Student: The target is a VOC domain-containing protein, with this sequence: MAKLNHIGIYVKNLEKSLAFYDEVFGFKVIHTFTSGEAKMSMIDIGGGVLELIQRPGSPAAPPDGNWCHMAIHDPQFDETLDKIEKMGFATRKITIPDGNRLCFFSDPDGHVIEIMEKGI

The starting binder is a 114-residue nanobody: QVQLQESGGGLVQAGGSLRLSCAASGSVSGITGMGWYRQAPGKQREFVAISLRKAGIYAGSVKGRFTISRDNAKNTVYLQMNSLEPEDTAVYYCNVEQGVRDYWGQGTQVTVSA

Predicted complex (target, then binder):
């Protein structure tokens, strides 16, 4: 049966993005490989895989086209939020009616990330 | 347009230290990242460190030895390089990120002798 394997995002510099995701979330590299001029690393994001793709001309995320994002349930919500804010990232915080706290910020390439105190 | 002025390179013995500086001028509003890449002879340019807003992010090979800092009032980024090794020998390029645009310095040579 069909299952989600991974989600790929384009990055300008693979090493920089790996350092960012390790610093913020502690995400570990599973596998690094090349295909033509592209370099890719698969990172374990806790129940899924994010593929970081560096290729010539890798695009930044569109500035005004934030119609998608990655949402991570983070049981250490307060600690991660504190780290993001101390790192100086702009955040948009929301508490939804059931009391679940959310925070939106962007990775170095403009990909929107949401952290959630509670899962769905 | 952003103009970059780099300084601080040179020759040093292994185990020594150097401090690189890069000052940004011109249209500096909206700078989000200031940092450094390096290129050794015959190699591709590689990431060293970047100050993203207030956070320093480092390549694994320099973490613990290099410290990035910046003075936002002067739009200047600094790279303190300690415990230098011959493998750190390269041309170091300042990089400034402003939205989707990148600006690059002319490069400064760092040479670490055994």
């Amino acid at each position: 049966m069909a299952k989600l394997n991974h989600i790929g995002i384009y990055v300008k510099n693979l090493e920089k993005s790996l350092a960012f995701y390790d610093e913020v979330f502690g995400f570990k590299v599973i596998h690094t490989f090349t295909s033509g001029e592209a370099k890719m690393s698969m990172i374990d994001i806790g129940g899924g895989v994010l593929e970081l793709i560096q290729r010539p001309g890798s695009p930044a995320a569109p500035p005004d086209g934030n119609w998608c994002h990655m949402a991570i349930h983070d049981p250490q919500f307060d600690e991660t939020l504190d780290k993001i804010e101390k790192m100086g990232f702009a955040t948009r915080k929301i508490t939804i009616p059931d009391g679940n706290r959310l925070c939106f910020f962007s990775d170095p390439d403009g990909h929107v990330i949401e952290i959630m105190e509670k899962g769905i | 347009q952003v103009q970059l002025q780099e300084s601080g390179g040179g020759l040093v013995q292994a185990g020594g230290s150097l401090r690189l500086s890069c000052a940004a001028s011109g249209s500096v509003s909206g700078i989000t990242g200031m940092g450094w890449y390096r290129q050794a002879p015959g190699k591709q340019r590689e990431f060293v460190a970047i100050s993203l807003r207030k956070a320093g992010i480092y390549a694994g090979s320099v973490k613990g030895r290099f410290t990035i800092s910046r003075d936002n009032a002067k739009n200047t980024v600094y790279l303190q390089m300690n415990s230098l090794e011959p493998e750190d020998t390269a041309v170091y390029y300042c990089n400034v990120e402003q939205g989707v645009r990148d600006y690059w310095g002319q490069g400064t040579q760092v040479t670490v002798s055994a």

How does it sit on the target?

Tutor: It has no reliably predicted position, so we cannot say what any of its residues touch. All structures and binding effects here come from computation, not from experiment. Residues are numbered sequentially along each chain, without an antibody numbering scheme.

Student: What does A55R, in the binder's CDR2 loop, do?

Tutor: Predicted binding is essentially unchanged. The long, positive side chain leaves the placement uncertain, and the starting design remains the current lead, the one we mutate and compare against.

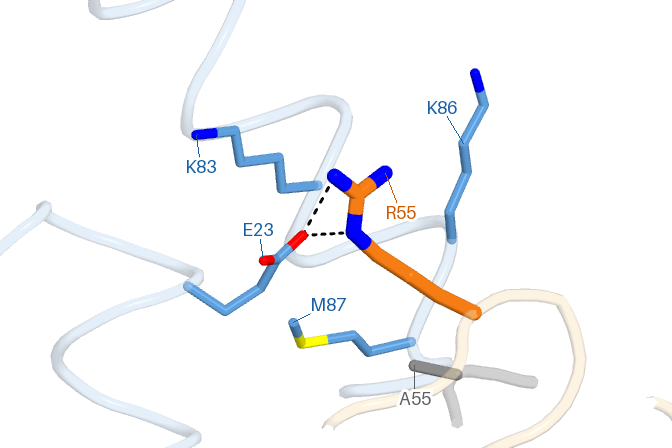
A55R with target E23, K83, K86 and M87, showing the old side chain in gray, the new one in orange and target residues in blue. In every panel, a dashed line is a polar contact in that particular model; a bond that most other predictions lack is treated as absent in the text.

Student: What about L52D and I57V in CDR2, with V100W in CDR3?

Tutor: Together they give a predicted loss. They add a charge, shorten one hydrophobic side chain and enlarge another, but there are no dependable contacts to explain the result.

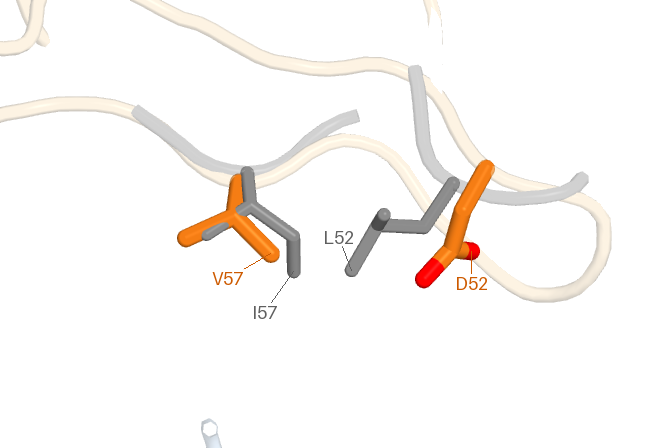
I57V and L52D, with the old binder overlaid on the new pose.

Student: And L52V, K54R and V100L, which each keep their chemical class?

Tutor: This design is predicted to bind more weakly. Its position is still unresolved, and the effects of the mutations cannot be separated.

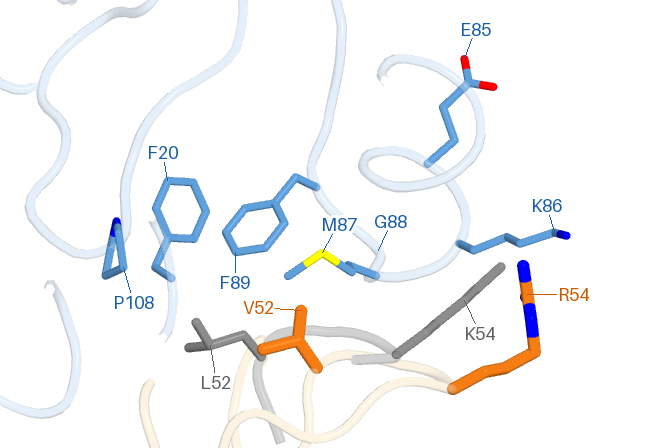
L52V and K54R with target residues including K86, M87 and F89.

Student: Suppose we combine Y58K, E97Y and V100Y.

Tutor: Predicted binding is reduced. Tyrosines are common in antibody interfaces, but adding them to CDR3 while making the binder more positive produces no convincing complex.

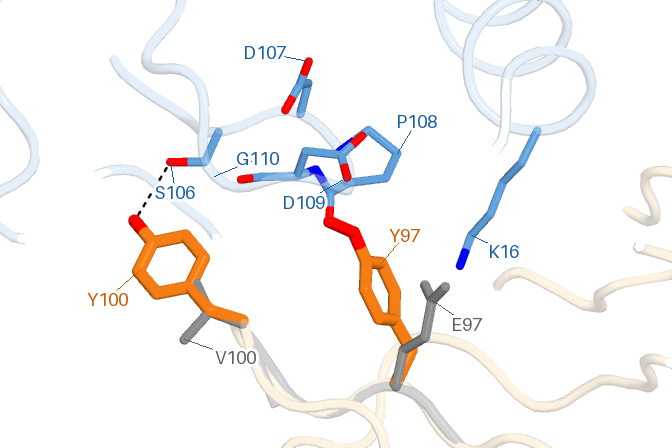
V100Y and E97Y near target K16, P108 and D109, with the old binder overlaid on the new pose.

Student: How do I50L, E97D and D102K fare?

Tutor: They are predicted to be deleterious as a set. Two conservative changes accompany a charge reversal, and with the placement still uncertain, the cause is unknown.

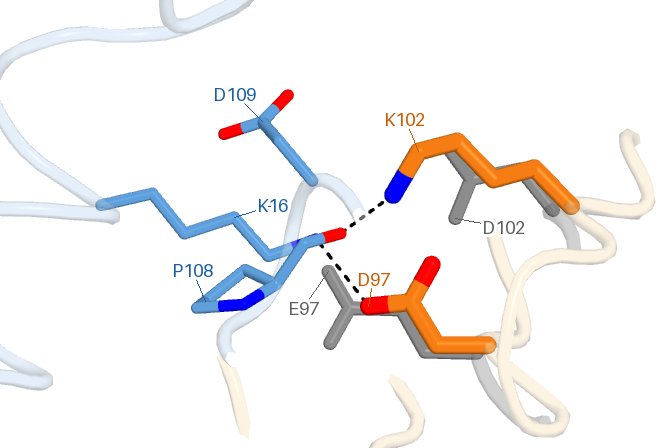
D102K and E97D near target K16, P108 and D109, with the old binder overlaid on the new pose.

Student: What happens with I57L alone?

Tutor: It brings a large predicted gain and gives us a new current lead. The nanobody now has a defined position, with its L57 resting against A19, F20 and E23 on a target helix. Leucine and isoleucine are the same size, but leucine branches one carbon farther from the backbone. That shape probably fits better against the alanine, the aromatic ring and the nonpolar stem of the glutamate.

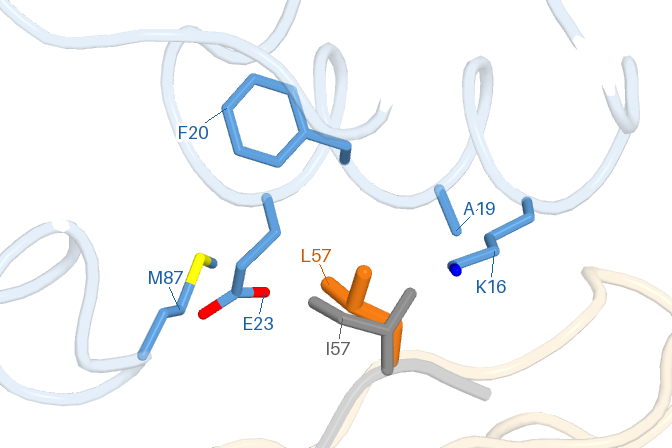
I57L with target K16, A19, F20, E23 and M87.

Student: With L57 carried forward, what does A59I do?

Tutor: Binder A59 only grazes target E15. Replacing it greatly reduces predicted binding, and the defined position is lost. Isoleucine may be too bulky here, though such a light contact offers little explanation.

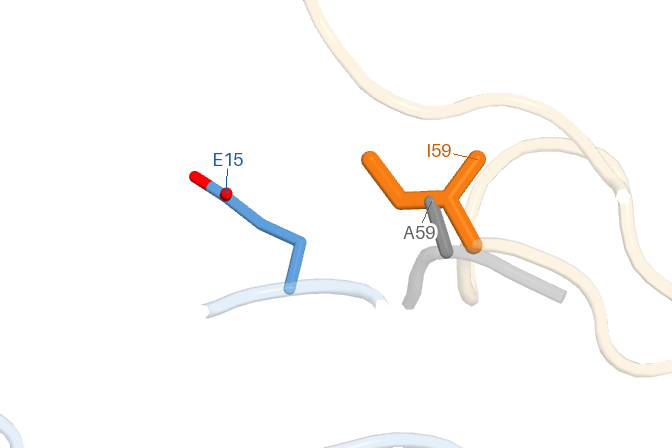
A59I with target E15.

Student: And Y58D, next door?

Tutor: Binder Y58 makes marginal contact with target A19. With aspartate, the design is predicted to bind much more weakly and cannot be placed reliably. The contact hardly accounts for that, so perhaps the ring supports the binder's own structure beside L57.

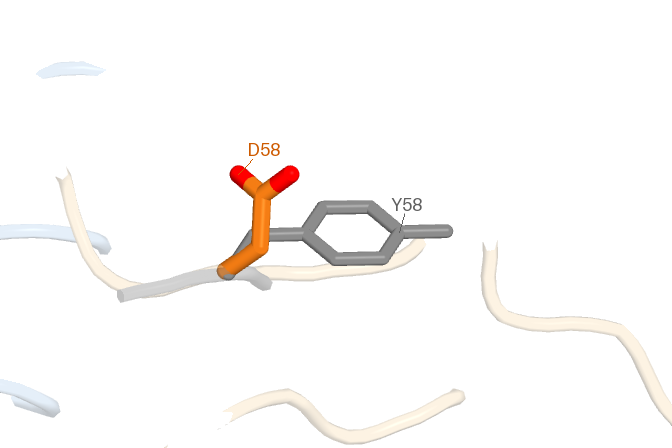
The Y58D mutation in the binder.

Student: Binder L57 lies against target A19, F20 and E23. What if we make L57T?

Tutor: The result is a large predicted loss, with no clear docking arrangement. Threonine is smaller, more polar and, like isoleucine, branched next to the backbone, so it probably covers this patch poorly.

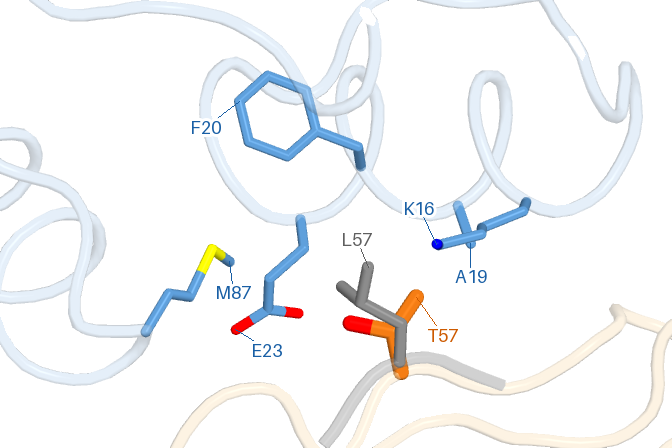
L57T overlaid on the earlier design's pose, near target A19, F20 and E23.

Student: What about L57G, Y58V and D102N together?

Tutor: In the current lead, L57 covers that helical patch, Y58 brushes target A19, and D102 forms a salt bridge with target K12. Predicted binding is sharply reduced, and the placement becomes uncertain. Glycine removes the packing side chain, valine the ring and asparagine the charge, any of which could contribute.

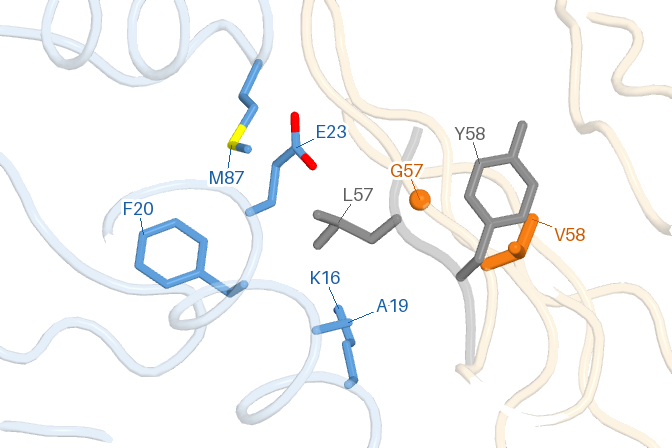
L57G and Y58V overlaid on the earlier design's pose, near target A19, F20 and E23.

Student: And Y58F, A59H and E97L?

Tutor: Binder Y58 and A59 lightly touch target A19 and E15, respectively, while E97 forms a salt bridge with target K16. The combination is predicted to be strongly deleterious and yields no trustworthy complex. Leucine cannot pair with lysine's charge, but the other mutations may matter too, since enlarging position 59 alone also gives a large predicted loss.

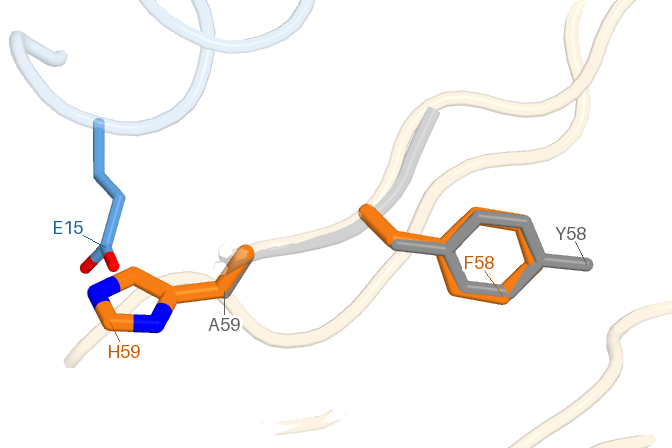
A59H and Y58F overlaid on the earlier design's pose, near target E15.

Student: What does binder A55 touch now, and how does A55V fare?

Tutor: It sits against target K86 and M87, with a hydrogen bond between its backbone and that of K86. The mutation is predicted to be roughly neutral and is not kept. V55 meets target E23 and M87, and binder F47, L52 and R53 pick up target N13, P108 and F89, respectively. However, binder L52 leaves target M87, and binder K54 loses its packing and backbone hydrogen bond with target K86. These exchanges seem to cancel.

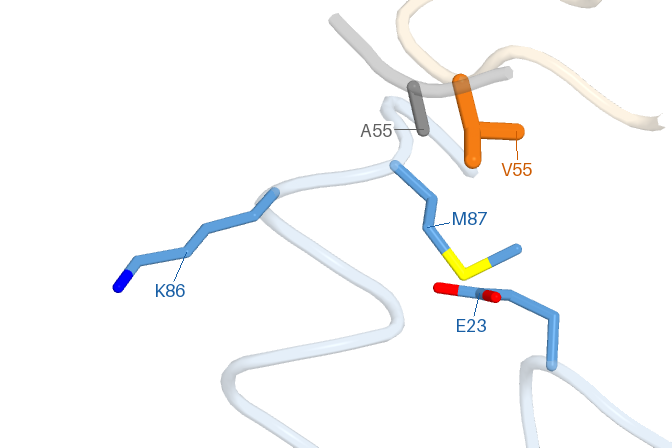
A55V with target E23, K86 and M87.

Student: Suppose we make L52Y, A55I and V100N.

Tutor: Binder L52 touches target M87, A55 has those contacts with K86 and M87, and V100 has no consistent partner. This design is predicted to bind more tightly and becomes the current lead.

Y52 reaches target F89 and P108, I55 rests on M87, and N100 still has no steady contact. Binder F47 gains target N13, binder R53 gains target F89, and the backbone hydrogen bond of binder K54 moves from target K86 to M87. Larger side chains plausibly cover this hydrophobic surface better, but no single mutation can take the credit.

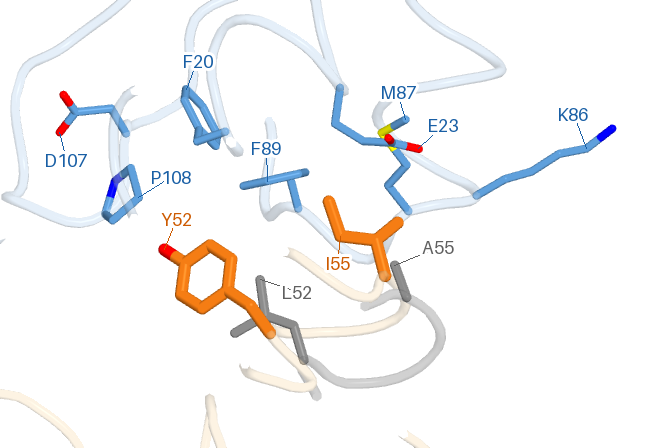
L52Y and A55I with target residues including M87, F89 and P108.

Student: From there, what do R53M, K54I and L57Y do?

Tutor: Binder R53 lies against target G88 and F89. K54 touches target M87 and G88 and makes that backbone hydrogen bond, while L57 covers target A19, F20 and E23. There is a large predicted loss, and the binder no longer has a dependable position. Tyrosine may be too large for the leucine site, although replacing two positive loop residues with hydrophobic ones could also be responsible.

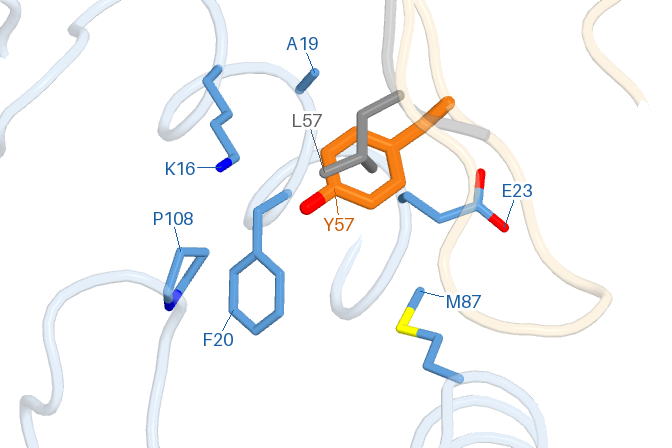
L57Y with target residues including A19, F20 and E23.

Student: How about Y52W, K54V and E97S?

Tutor: Binder Y52 contacts target F89 and P108, K54 holds M87 and G88, and E97 pairs with K16. Predicted binding is greatly reduced. W52 keeps tyrosine's partners and adds target M87, but V54 touches only K86, without the backbone hydrogen bond, and S97 has no lasting contact.

Binder R53 shifts from target F89 to M87, and I55 gains target E23. Binder I50 loses target K16, and binder K63 loses a salt bridge with target D22. The missing charge pairs are a plausible cause, though this design does not isolate them.

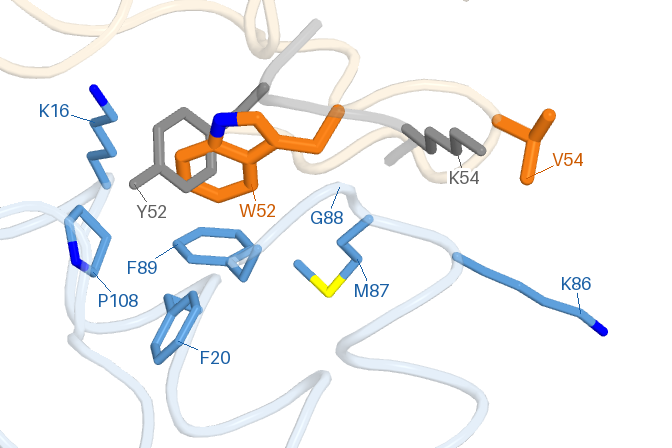
Y52W and K54V with target residues including K86, M87, F89 and P108.

Student: What does L57W do by itself, where leucine meets target A19, F20 and E23?

Tutor: That design is predicted to bind far more weakly. W57 keeps those partners and adds target M87. Binder Y52 and R53 also gain M87, and I55 gains target K86, but binder F47, Y52 and R53 lose target N13, P108 and F89, respectively. The bulky ring probably shifts the surrounding interface, so touching more residues need not mean fitting better.

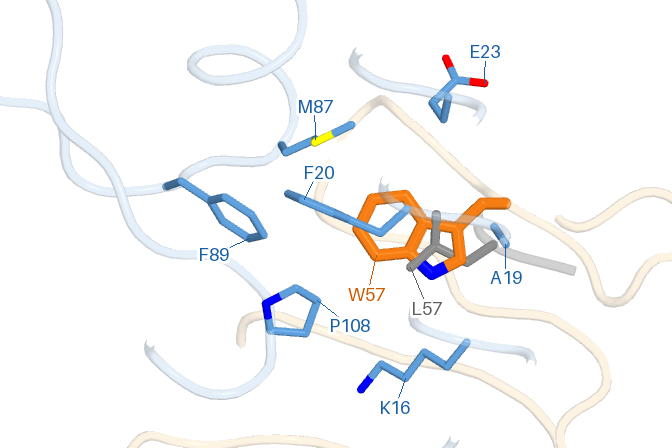
L57W with target residues including A19, F20, E23 and M87.

Student: Binder R53 rests against target G88 and F89. What happens with R53N?

Tutor: Predicted binding is improved, making this the current lead. N53 forms a hydrogen bond to the backbone of target K86. Binder Y52 gains target M87 while giving up P108, and I55 adds target E23 and K83. Binder F47 loses target N13, and binder K54 loses its backbone hydrogen bond with M87. The short amide may suit the exposed backbone at the end of this helix, and removing a positive charge near target K83 and K86 may also help.

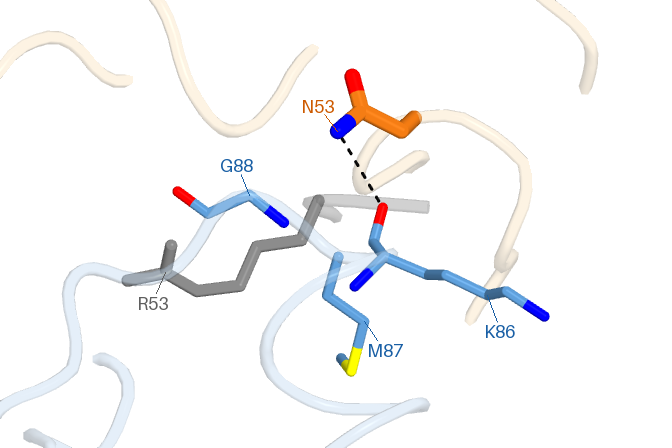
R53N near target K86, M87 and G88, with the old binder overlaid on the new pose.

Student: What about D102E, where the binder forms its salt bridge with target K12?

Tutor: Predicted binding is about unchanged, so D102 stays. E102 makes the same salt bridge, suggesting that the flexible lysine accommodates either length of acidic side chain.

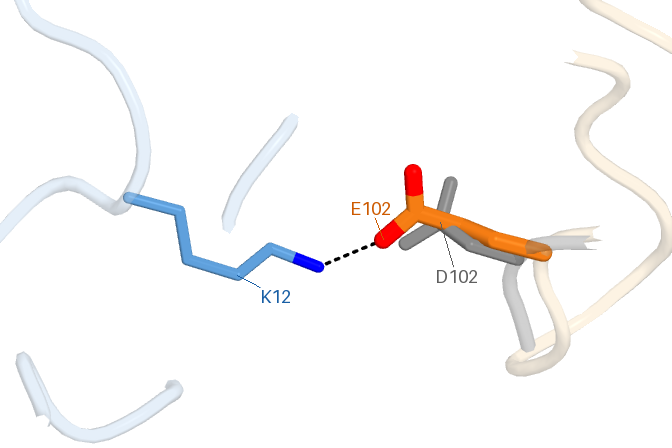
D102E with target K12.

Student: And Y52V, where the binder's ring lies against target M87 and F89?

Tutor: It gives a predicted loss. V52 keeps M87 but no longer reaches F89. Binder N53 moves its hydrogen bond from the backbone of target K86 to that of M87 and packs there, binder K54 gains a backbone hydrogen bond with K86, and I55 loses target K83. Valine is probably too short to span the patch that tyrosine covers.

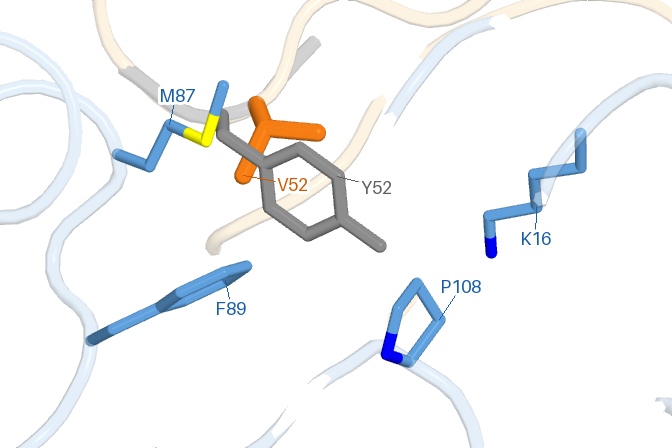
Y52V with target K16, M87, F89 and P108.

Student: Which design comes out best overall?

Tutor: The one carrying L52Y, R53N, A55I, I57L and V100N. It is predicted to bind much more tightly than the starting design, although confidence in its modelled interface is only moderate.

Its sequence is: QVQLQESGGGLVQAGGSLRLSCAASGSVSGITGMGWYRQAPGKQREFVAISYNKIGLYAGSVKGRFTISRDNAKNTVYLQMNSLEPEDTAVYYCNVEQGNRDYWGQGTQVTVSA

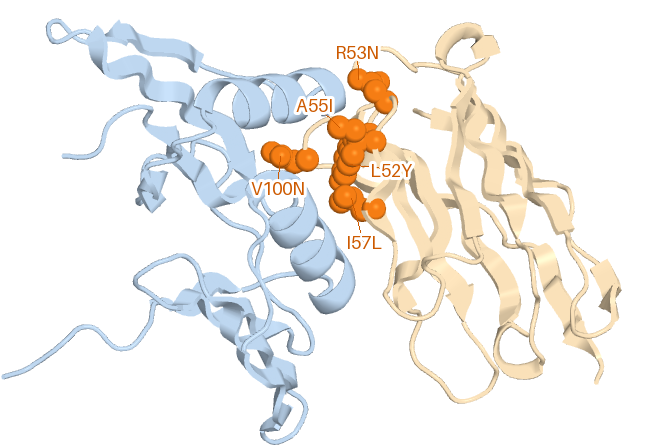
The whole final complex, with the target in pale blue, the binder in pale orange and side chains that differ from the start as orange spheres.

Student: So what does this target want from a binder?

Tutor: The predictions favor well-fitted hydrophobic packing from CDR2, most clearly leucine at binder position 57 against target A19, F20 and E23. They also favor tyrosine at 52 across target M87 and F89, and asparagine at 53 bonding to the backbone of target K86. Isoleucine at 55 packs against target E23, K83 and M87, though its individual benefit is not established, nor is that of N100.

Around that core, binder I50 meets target K16, and framework residue F47 meets target E15 and K16. CDR3 supplies acidic partners for the target's lysines: E97 for K16, and either aspartate or glutamate at 102 for K12.

The predictions argue against isoleucine, threonine or tryptophan at binder position 57, valine at 52, aspartate at 58 and isoleucine at 59. Removing the CDR3 acids also looks risky, although that evidence comes only from combined mutations.